The target was a LuxR family regulatory protein from Pontibacter.

Target sequence: MLKNVQLLNKQECQVIAYLADGLTHEQIGKKLEWSELTVESRLEEMMRKLNMSHSYQLISWAYLEGVLK

Starting antibody Fv, with heavy (HC) and light (LC) chains each numbered sequentially: VH: EVQLVQSGAEVKKPGESLKISCKGSGYTFTGSDEGWVRQMPGKGLEWMGMIHSKPSDTRYSPSFQGQVTISADKSITTAYLQWSSLKASDTAMYYCARHVVTEGGRDSGPWGQGTLVTVSS VL: DIVMTQTPLSSPVTLGQPASISCRSSQSYLYSFGSKYYSWLQQRPGQPPRLLIYKVSIRASGVPDRFSGSGAGTDFTLKISRVEAEDVGVYYCMQIRLFLATFGGGTKVEIK

Here is the predicted structure of the unmutated complex.
Amino acid sequence: MLKNVQLLNKQECQVIAYLADGLTHEQIGKKLEWSELTVESRLEEMMRKLNMSHSYQLISWAYLEGVLK
Amino acid sequence: EVQLVQSGAEVKKPGESLKISCKGSGYTFTGSDEGWVRQMPGKGLEWMGMIHSKPSDTRYSPSFQGQVTISADKSITTAYLQWSSLKASDTAMYYCARHVVTEGGRDSGPWGQGTLVTVSS
Amino acid sequence: DIVMTQTPLSSPVTLGQPASISCRSSQSYLYSFGSKYYSWLQQRPGQPPRLLIYKVSIRASGVPDRFSGSGAGTDFTLKISRVEAEDVGVYYCMQIRLFLATFGGGTKVEIK
Repeated sequence: MLKNVQLLNKQECQVIAYLADGLTHEQIGKKLEWSELTVESRLEEMMRKLNMSHSYQLISWAYLEGVLK
Repeated sequence: EVQLVQSGAEVKKPGESLKISCKGSGYTFTGSDEGWVRQMPGKGLEWMGMIHSKPSDTRYSPSFQGQVTISADKSITTAYLQWSSLKASDTAMYYCARHVVTEGGRDSGPWGQGTLVTVSS
Repeated sequence: DIVMTQTPLSSPVTLGQPASISCRSSQSYLYSFGSKYYSWLQQRPGQPPRLLIYKVSIRASGVPDRFSGSGAGTDFTLKISRVEAEDVGVYYCMQIRLFLATFGGGTKVEIK
């Protein structure tokens, strides 16, 4: 089943980009002015939208779909 | 230090509208998650919902979806809880709470002092 | 939906003796970040709730070290090693997942 990139907004894609750059959830939070809880809640939402069970799958998906280069 | 200061107690009649507030201080108001909690007289705590300010996004507990409106004004660091038409069953204490990372990386979860709302004929 | 079951409902304790409060979540979060966002709140008589423990076991600022939290999976515990008079009140467990919080029903701690 194809994953639809339209399910993610700009901030969600930015979170995935930061993950791919090796930032921790706390560091991502500092970049976006979010709590670590907010970062992790957003990640869990993305995983649910895309039917994934681990954040590593978000990074892989993002490269396959062209969200990241 | 992080503080949340809520608006004062309200006495209302059924059918009236109401908007109560929660003003934050002691930190930069950016990306904060502000939640609202109801405590009916003699009862436990109930989560009503929250607003996330970046991007703006409001989430309601299923029991409160369509019953209240949660909003914020970032320019004055204030969150709001409002009813278009109060019921006697809305009589309760209402708290706001936030999750804020303080200096030194420690989570702070401040709670407001509460706003007592009394709805009676 | 998630249910947080808290026991006991009432905990009368002799001053200086320990108290233990348990909380069980109806859902497992084995693949979820939400498994670590368990908190304990204290509500003294006539006061708003205050954060006592967050992330399962981390004491909030200003909380005495006689309070400790532990747990994993669906089972979480708050312990007070030696209850003092100021510890009287109602204690709530709380879980946050996907921007929703769920509270336990509360445990009243009182001096007998």

All structures and outcomes here were predicted by a model, and none was measured in an experiment.

Round 1 combined G to S at HC position 31, Y to R at LC position 37 and L to E at LC position 98. The glycine had grazed target E33 and W34, the tyrosine had hydrogen-bonded to target L37 and E40, and the leucine had rested against target E44, E45 and R48. The variant outperformed the start in silico and became the incumbent. LC R37 formed salt bridges with target E36 and E40, displacing those of LC K36, while LC E98 bridged to target R48 and HC S31 brushed target S35. Better charge pairing probably helped, although no substitution could be credited alone.

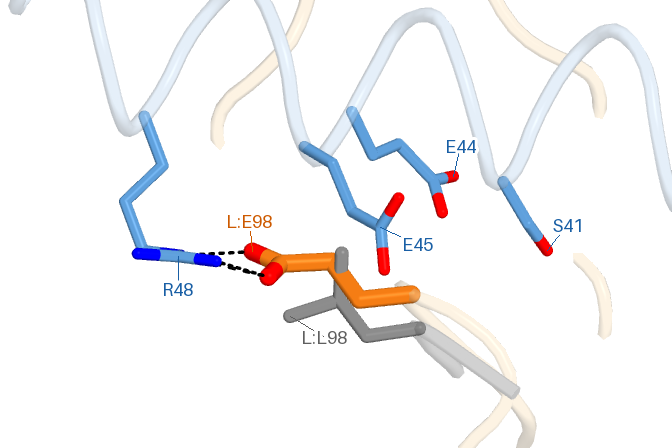
L to E at LC position 98, with the old side chain gray, the new one orange and target S41, E44, E45 and R48 blue. Here and below, any dashes link polar atoms that lie close in one sampled model; the text counts only contacts that most of the models share.

Round 2 changed P to D at HC position 55 in CDR-H2, where proline had lain against target Q11. Predicted affinity hardly moved, so the incumbent stayed. The aspartate formed a salt bridge with target R42, but HC H52 lost its hydrogen bond to that arginine, suggesting an even trade.

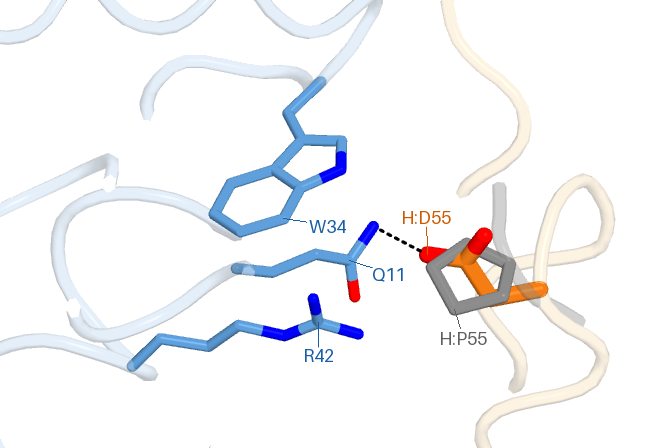
P to D at HC position 55, with target Q11, W34 and R42.

Round 3 tried S to E at LC position 32 in CDR-L1. The serine had hydrogen-bonded to target H54 and, backbone to backbone, to target S53. This substitution was expected to reduce affinity and was dropped. Glutamate touched target H54 and bonded to target S55, which apparently did not repay the loss of both original bonds.

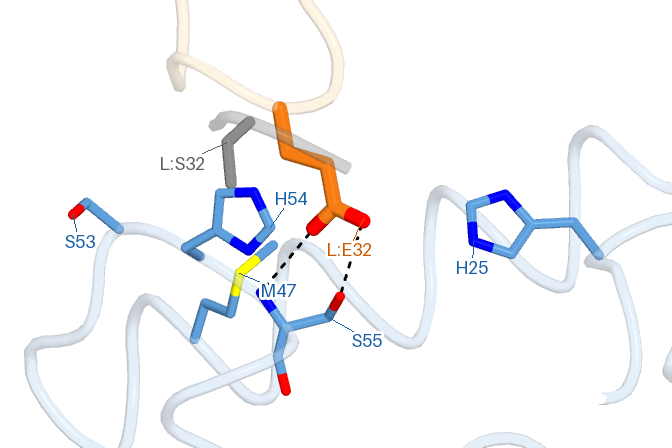
S to E at LC position 32, with target S53, H54 and S55.

In round 4, K to N at HC position 54 replaced a lysine that had a salt bridge to target E33 and a backbone hydrogen bond to target W34. The result was level with the incumbent in silico and was not kept. Asparagine preserved the backbone bond and added one to the backbone of target L32, perhaps offsetting the lost charge pair.

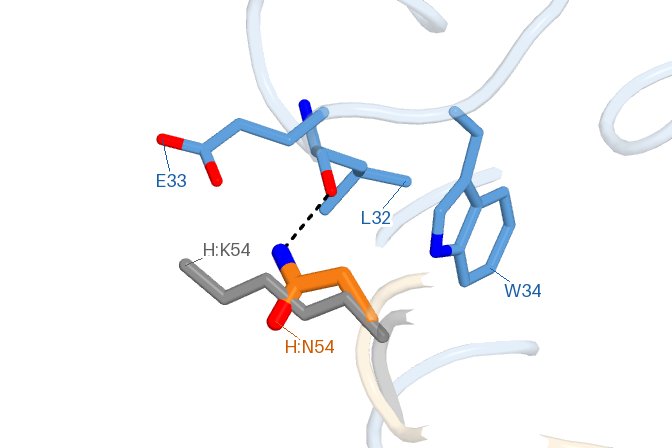
K to N at HC position 54, with target L32, E33 and W34.

Round 5 changed H to V at HC position 52, where histidine had leaned on target T38 and hydrogen-bonded to target R42. The substitution was expected to enhance affinity and entered the incumbent. Valine only skimmed those two residues, so the contacts did not explain the gain.

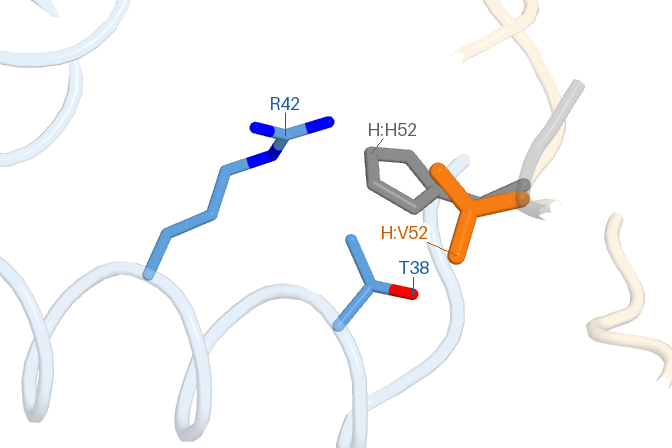
H to V at HC position 52, with target T38 and R42.

Round 6 tested S to T at HC position 53, which had been in marginal contact with target W34. Expected affinity was essentially unchanged, and serine stayed. Threonine made no lasting contact, consistent with a side chain that contributed little.

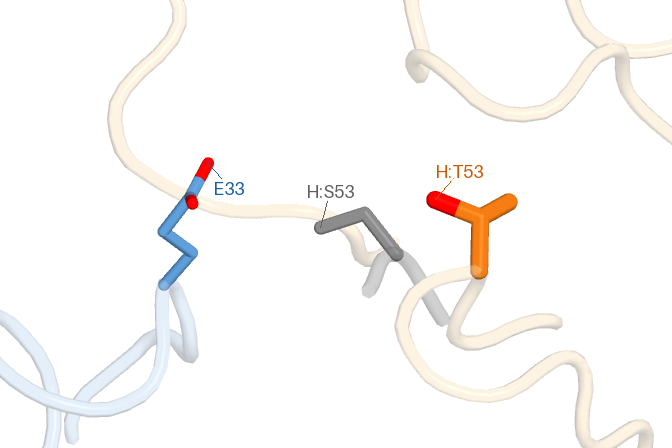
S to T at HC position 53, with target E33.

Round 7 brought K to Y at HC position 54, F to E at LC position 33 and G to K at LC position 34. The lysine had held target E33 and W34, the phenylalanine had nestled against target H25, L43 and M47, and the glycine had grazed target H25 and E40. The trio underperformed badly in silico and was discarded. HC Y54 and LC E33 had no stable contacts, and LC K34 only brushed target E40. Offering a carboxylate to a largely hydrophobic patch was a plausible cause, though it was not isolated.

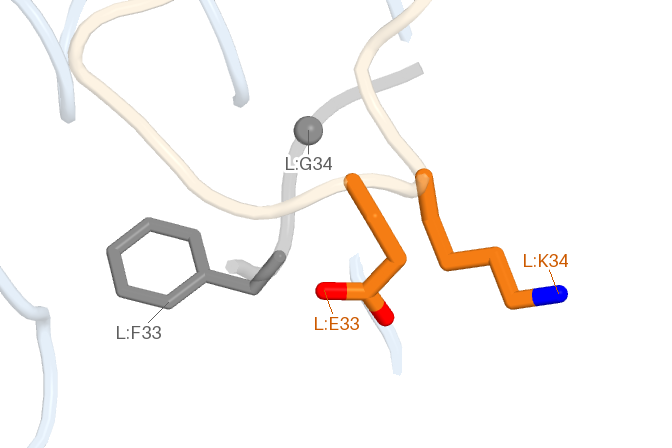
F to E at LC position 33 and G to K at LC position 34, with the old binder overlaid on the new pose.

Round 8 changed F to T at LC position 99 in CDR-L3. The ring had covered target T38, S41, R42 and E45, and the backbone had bonded to target S41. Threonine was expected to reduce affinity, so phenylalanine stayed. The smaller residue scarcely reached target S41 and E45, probably leaving this helix face poorly covered.

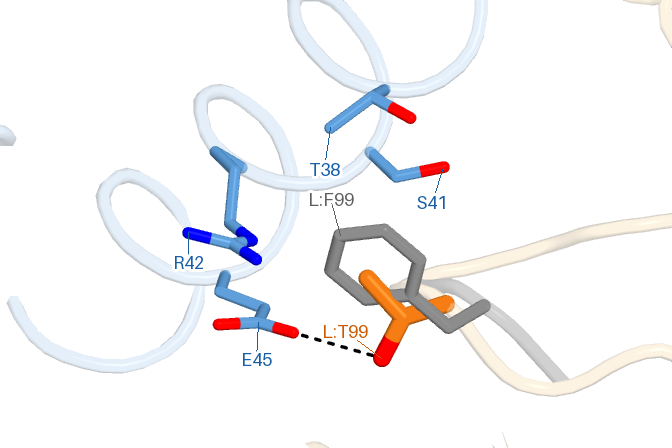
F to T at LC position 99, with target T38, S41, R42 and E45.

Round 9 combined P to L at HC position 55, F to I at LC position 33 and S to Y at LC position 35. The proline had touched target Q11, the phenylalanine had covered the hydrophobic patch, and the serine had hydrogen-bonded to target E40. This set underperformed in silico and was rejected. HC L55 met target W34 and LC I33 kept the patch covered, but LC Y35 lost the bonds to target E40. That loss may have mattered, though the three effects could not be separated.

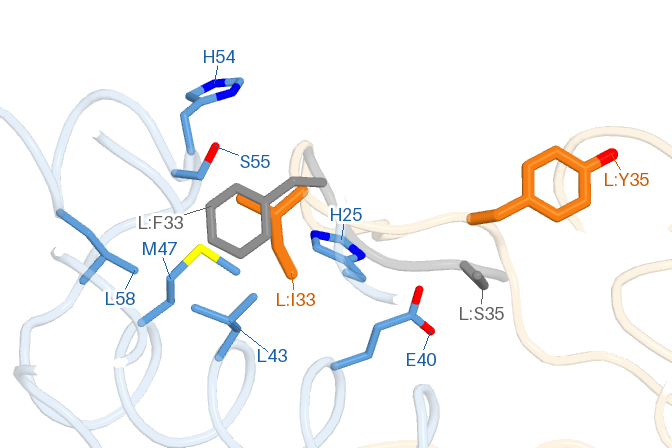
F to I at LC position 33 and S to Y at LC position 35, with target H25, E40, L43 and M47.

Round 10 introduced V to Q at HC position 52, S to T at LC position 32 and K to N at LC position 55. The valine had skimmed target T38 and R42, the serine had bonded to the backbone of target S53, and the lysine had paired with target E36. Together they were expected to reduce affinity sharply, and none was kept. HC Q52 remained marginal, while LC T32 and LC N55 lost steady contact. Giving up two polar anchors at once was the likely cost.

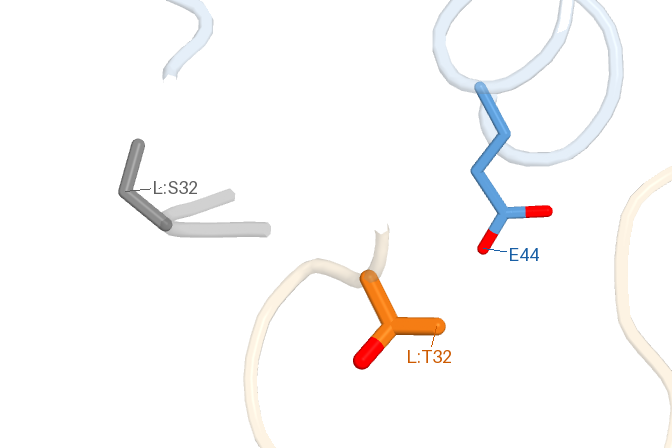
S to T at LC position 32, with target E44 and the old binder overlaid on the new pose.

Round 11 tried F to Q at LC position 99, replacing the ring that lay across target T38, S41, R42 and E45. In silico it underperformed the incumbent, which stood. Glutamine touched target L37 and hydrogen-bonded to target T38 and S41, but left target R42 and E45. As with threonine, a polar side chain seemed a poor replacement for broad aromatic packing.

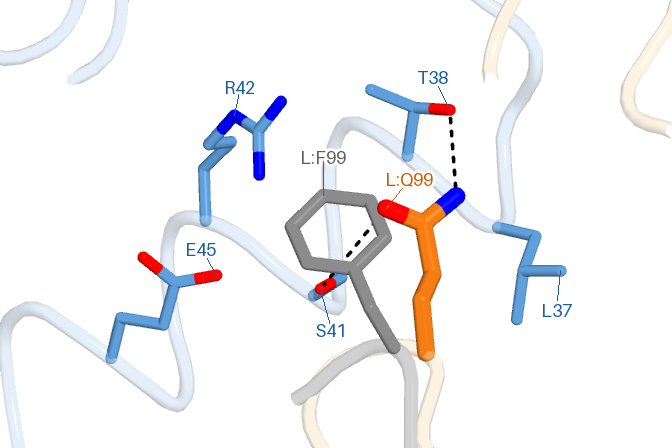
F to Q at LC position 99, with target L37, T38, S41, R42 and E45.

Round 12 joined D to Y at HC position 33, D to Q at HC position 57 and F to R at LC position 33. HC D33 had hydrogen-bonded to target S35 and T38, HC D57 had bridged to target R42, and LC F33 had covered the hydrophobic patch. The variant underperformed by a wide margin in silico and was dropped. HC Y33 rested on target L37, HC Q57 made only a hydrogen bond to target R42, and LC R33 found no steady partner. Lost polar bonds and lost packing could both have contributed.

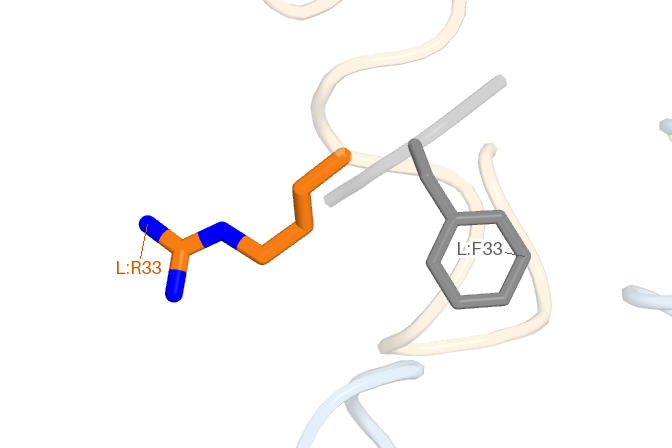
F to R at LC position 33, with the old binder overlaid on the new pose.

Round 13 comprised S to I at HC position 53, K to N at HC position 54 and E to L at LC position 98. The serine had grazed target W34, while the lysine and glutamate had bridged to target E33 and R48, respectively. A large reduction in affinity was expected, so the incumbent remained. Both salt bridges disappeared, and HC I53 made no stable contact. Since HC N54 had been tolerated earlier, suspicion fell on LC L98, although the bulky isoleucine could not be excluded.

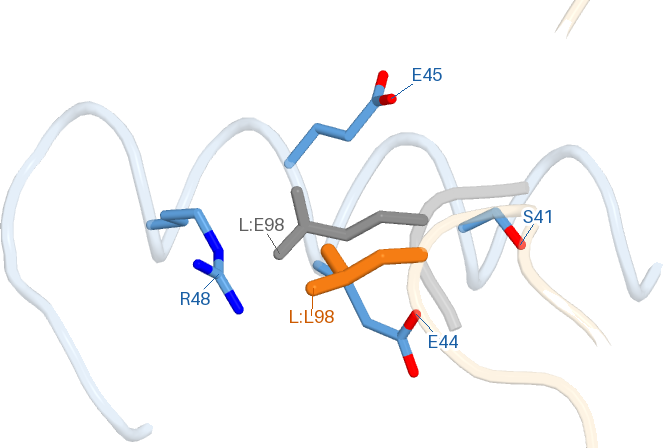
E to L at LC position 98, with target S41, E44, E45 and R48.

Round 14 repeated P to D at HC position 55, where proline still touched target Q11. The variant outperformed the incumbent in silico and replaced it. Aspartate again bridged to target R42. With valine now at HC position 52, there was no histidine bond to sacrifice, which may explain the difference from round 2.

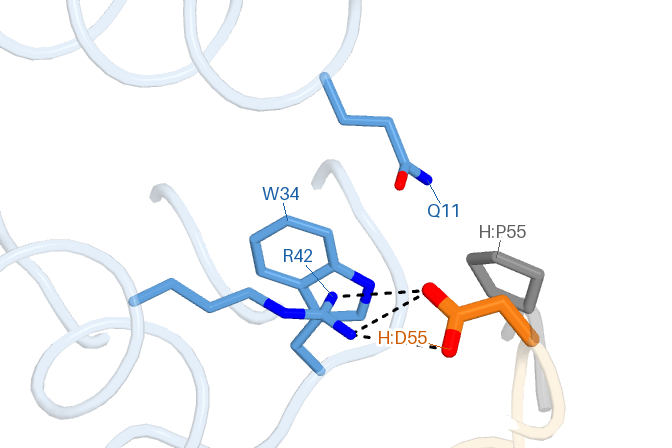
P to D at HC position 55, with target Q11, W34 and R42.

Round 15 changed R to V at LC position 97, where arginine had only brushed target E44. Predicted affinity held steady, and the substitution was not adopted. Valine was equally peripheral, suggesting that this position carried little of the interface.

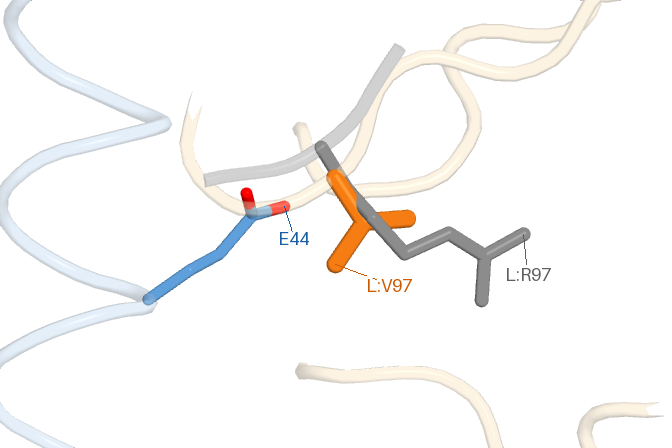
R to V at LC position 97, with target E44.

Round 16 combined V to T at HC position 100, S to E at LC position 32 and R to V at LC position 97. HC V100 had lacked stable contacts, LC S32 had bonded to target S53 and H54, and LC R97 had grazed target E44. The set roughly tied the incumbent in silico and was left behind. HC T100 and LC V97 gained no contacts, while LC E32 bonded to target S55. Unlike in round 3, it also kept the backbone bond to target S53, possibly the reason it was tolerated.

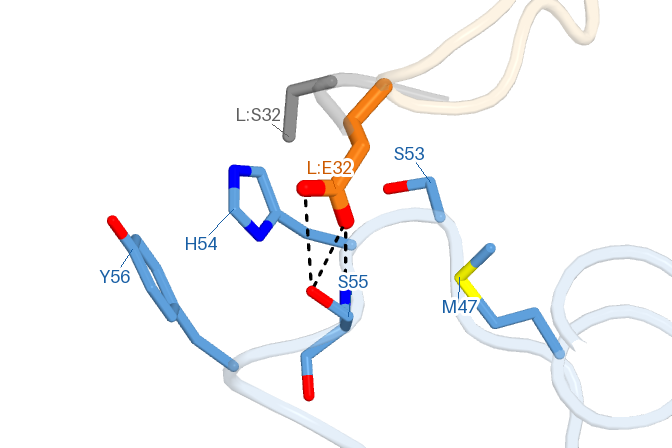
S to E at LC position 32, with target S53, H54 and S55.

Round 17 tested G to A at LC position 34, on the fringe of target H25 and E40. No real change in affinity was expected, and glycine stayed. Alanine made no lasting contact, so its methyl group apparently added nothing.

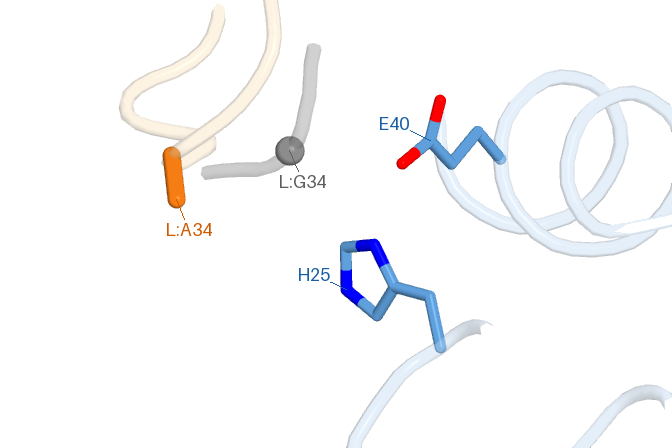
G to A at LC position 34, with target H25 and E40.

Round 18 changed Y to N at LC position 29, where tyrosine had lain against target E44 and hydrogen-bonded to it. The two designs performed alike in silico, leaving the incumbent in place. Asparagine lost those contacts, but a new bond from LC S32 to the backbone of target S55 may have compensated.

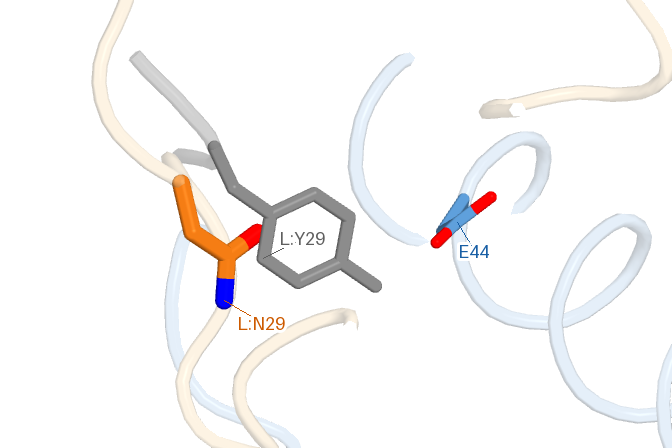
Y to N at LC position 29, with target E44.

The best design was the round 14 incumbent, which far outperformed the start in silico. It carried S31, V52 and D55 on HC, and R37 and E98 on LC.

Final sequence: VH: EVQLVQSGAEVKKPGESLKISCKGSGYTFTSSDEGWVRQMPGKGLEWMGMIVSKDSDTRYSPSFQGQVTISADKSITTAYLQWSSLKASDTAMYYCARHVVTEGGRDSGPWGQGTLVTVSS VL: DIVMTQTPLSSPVTLGQPASISCRSSQSYLYSFGSKRYSWLQQRPGQPPRLLIYKVSIRASGVPDRFSGSGAGTDFTLKISRVEAEDVGVYYCMQIREFLATFGGGTKVEIK

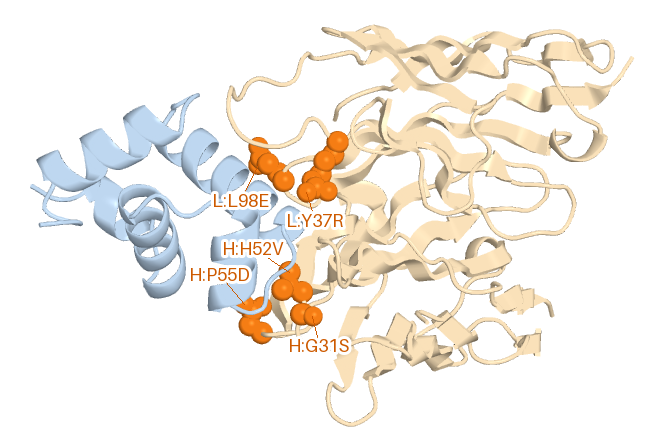
The final complex, with the target pale blue, the binder pale orange and side chains that differ from the start as orange spheres.

Overall, the predictions favored a binder that matched the target's charges locally. Basic LC R37 and LC K55 faced the acidic patch at target E36 and E40, acidic LC E98 met target R48, and HC D55 and HC D57 shared target R42. HC D55 helped with valine at HC position 52, but not with histidine.

They also favored an aromatic ring at LC position 99 and a hydrophobic side chain at LC position 33, against target H25, L43 and M47. Small polar residues supplied the hydrogen bonds: HC D33 to target S35 and T38, LC S32 to target S53, and LC S35 to target E40. The changes to avoid were polar replacements for LC F99, charge at LC position 33, loss of the backbone bond to target S53 and removal of several polar anchors together. The evidence for LC position 33 and most of the charge pairs came from combined substitutions, so it was less certain than that for LC F99.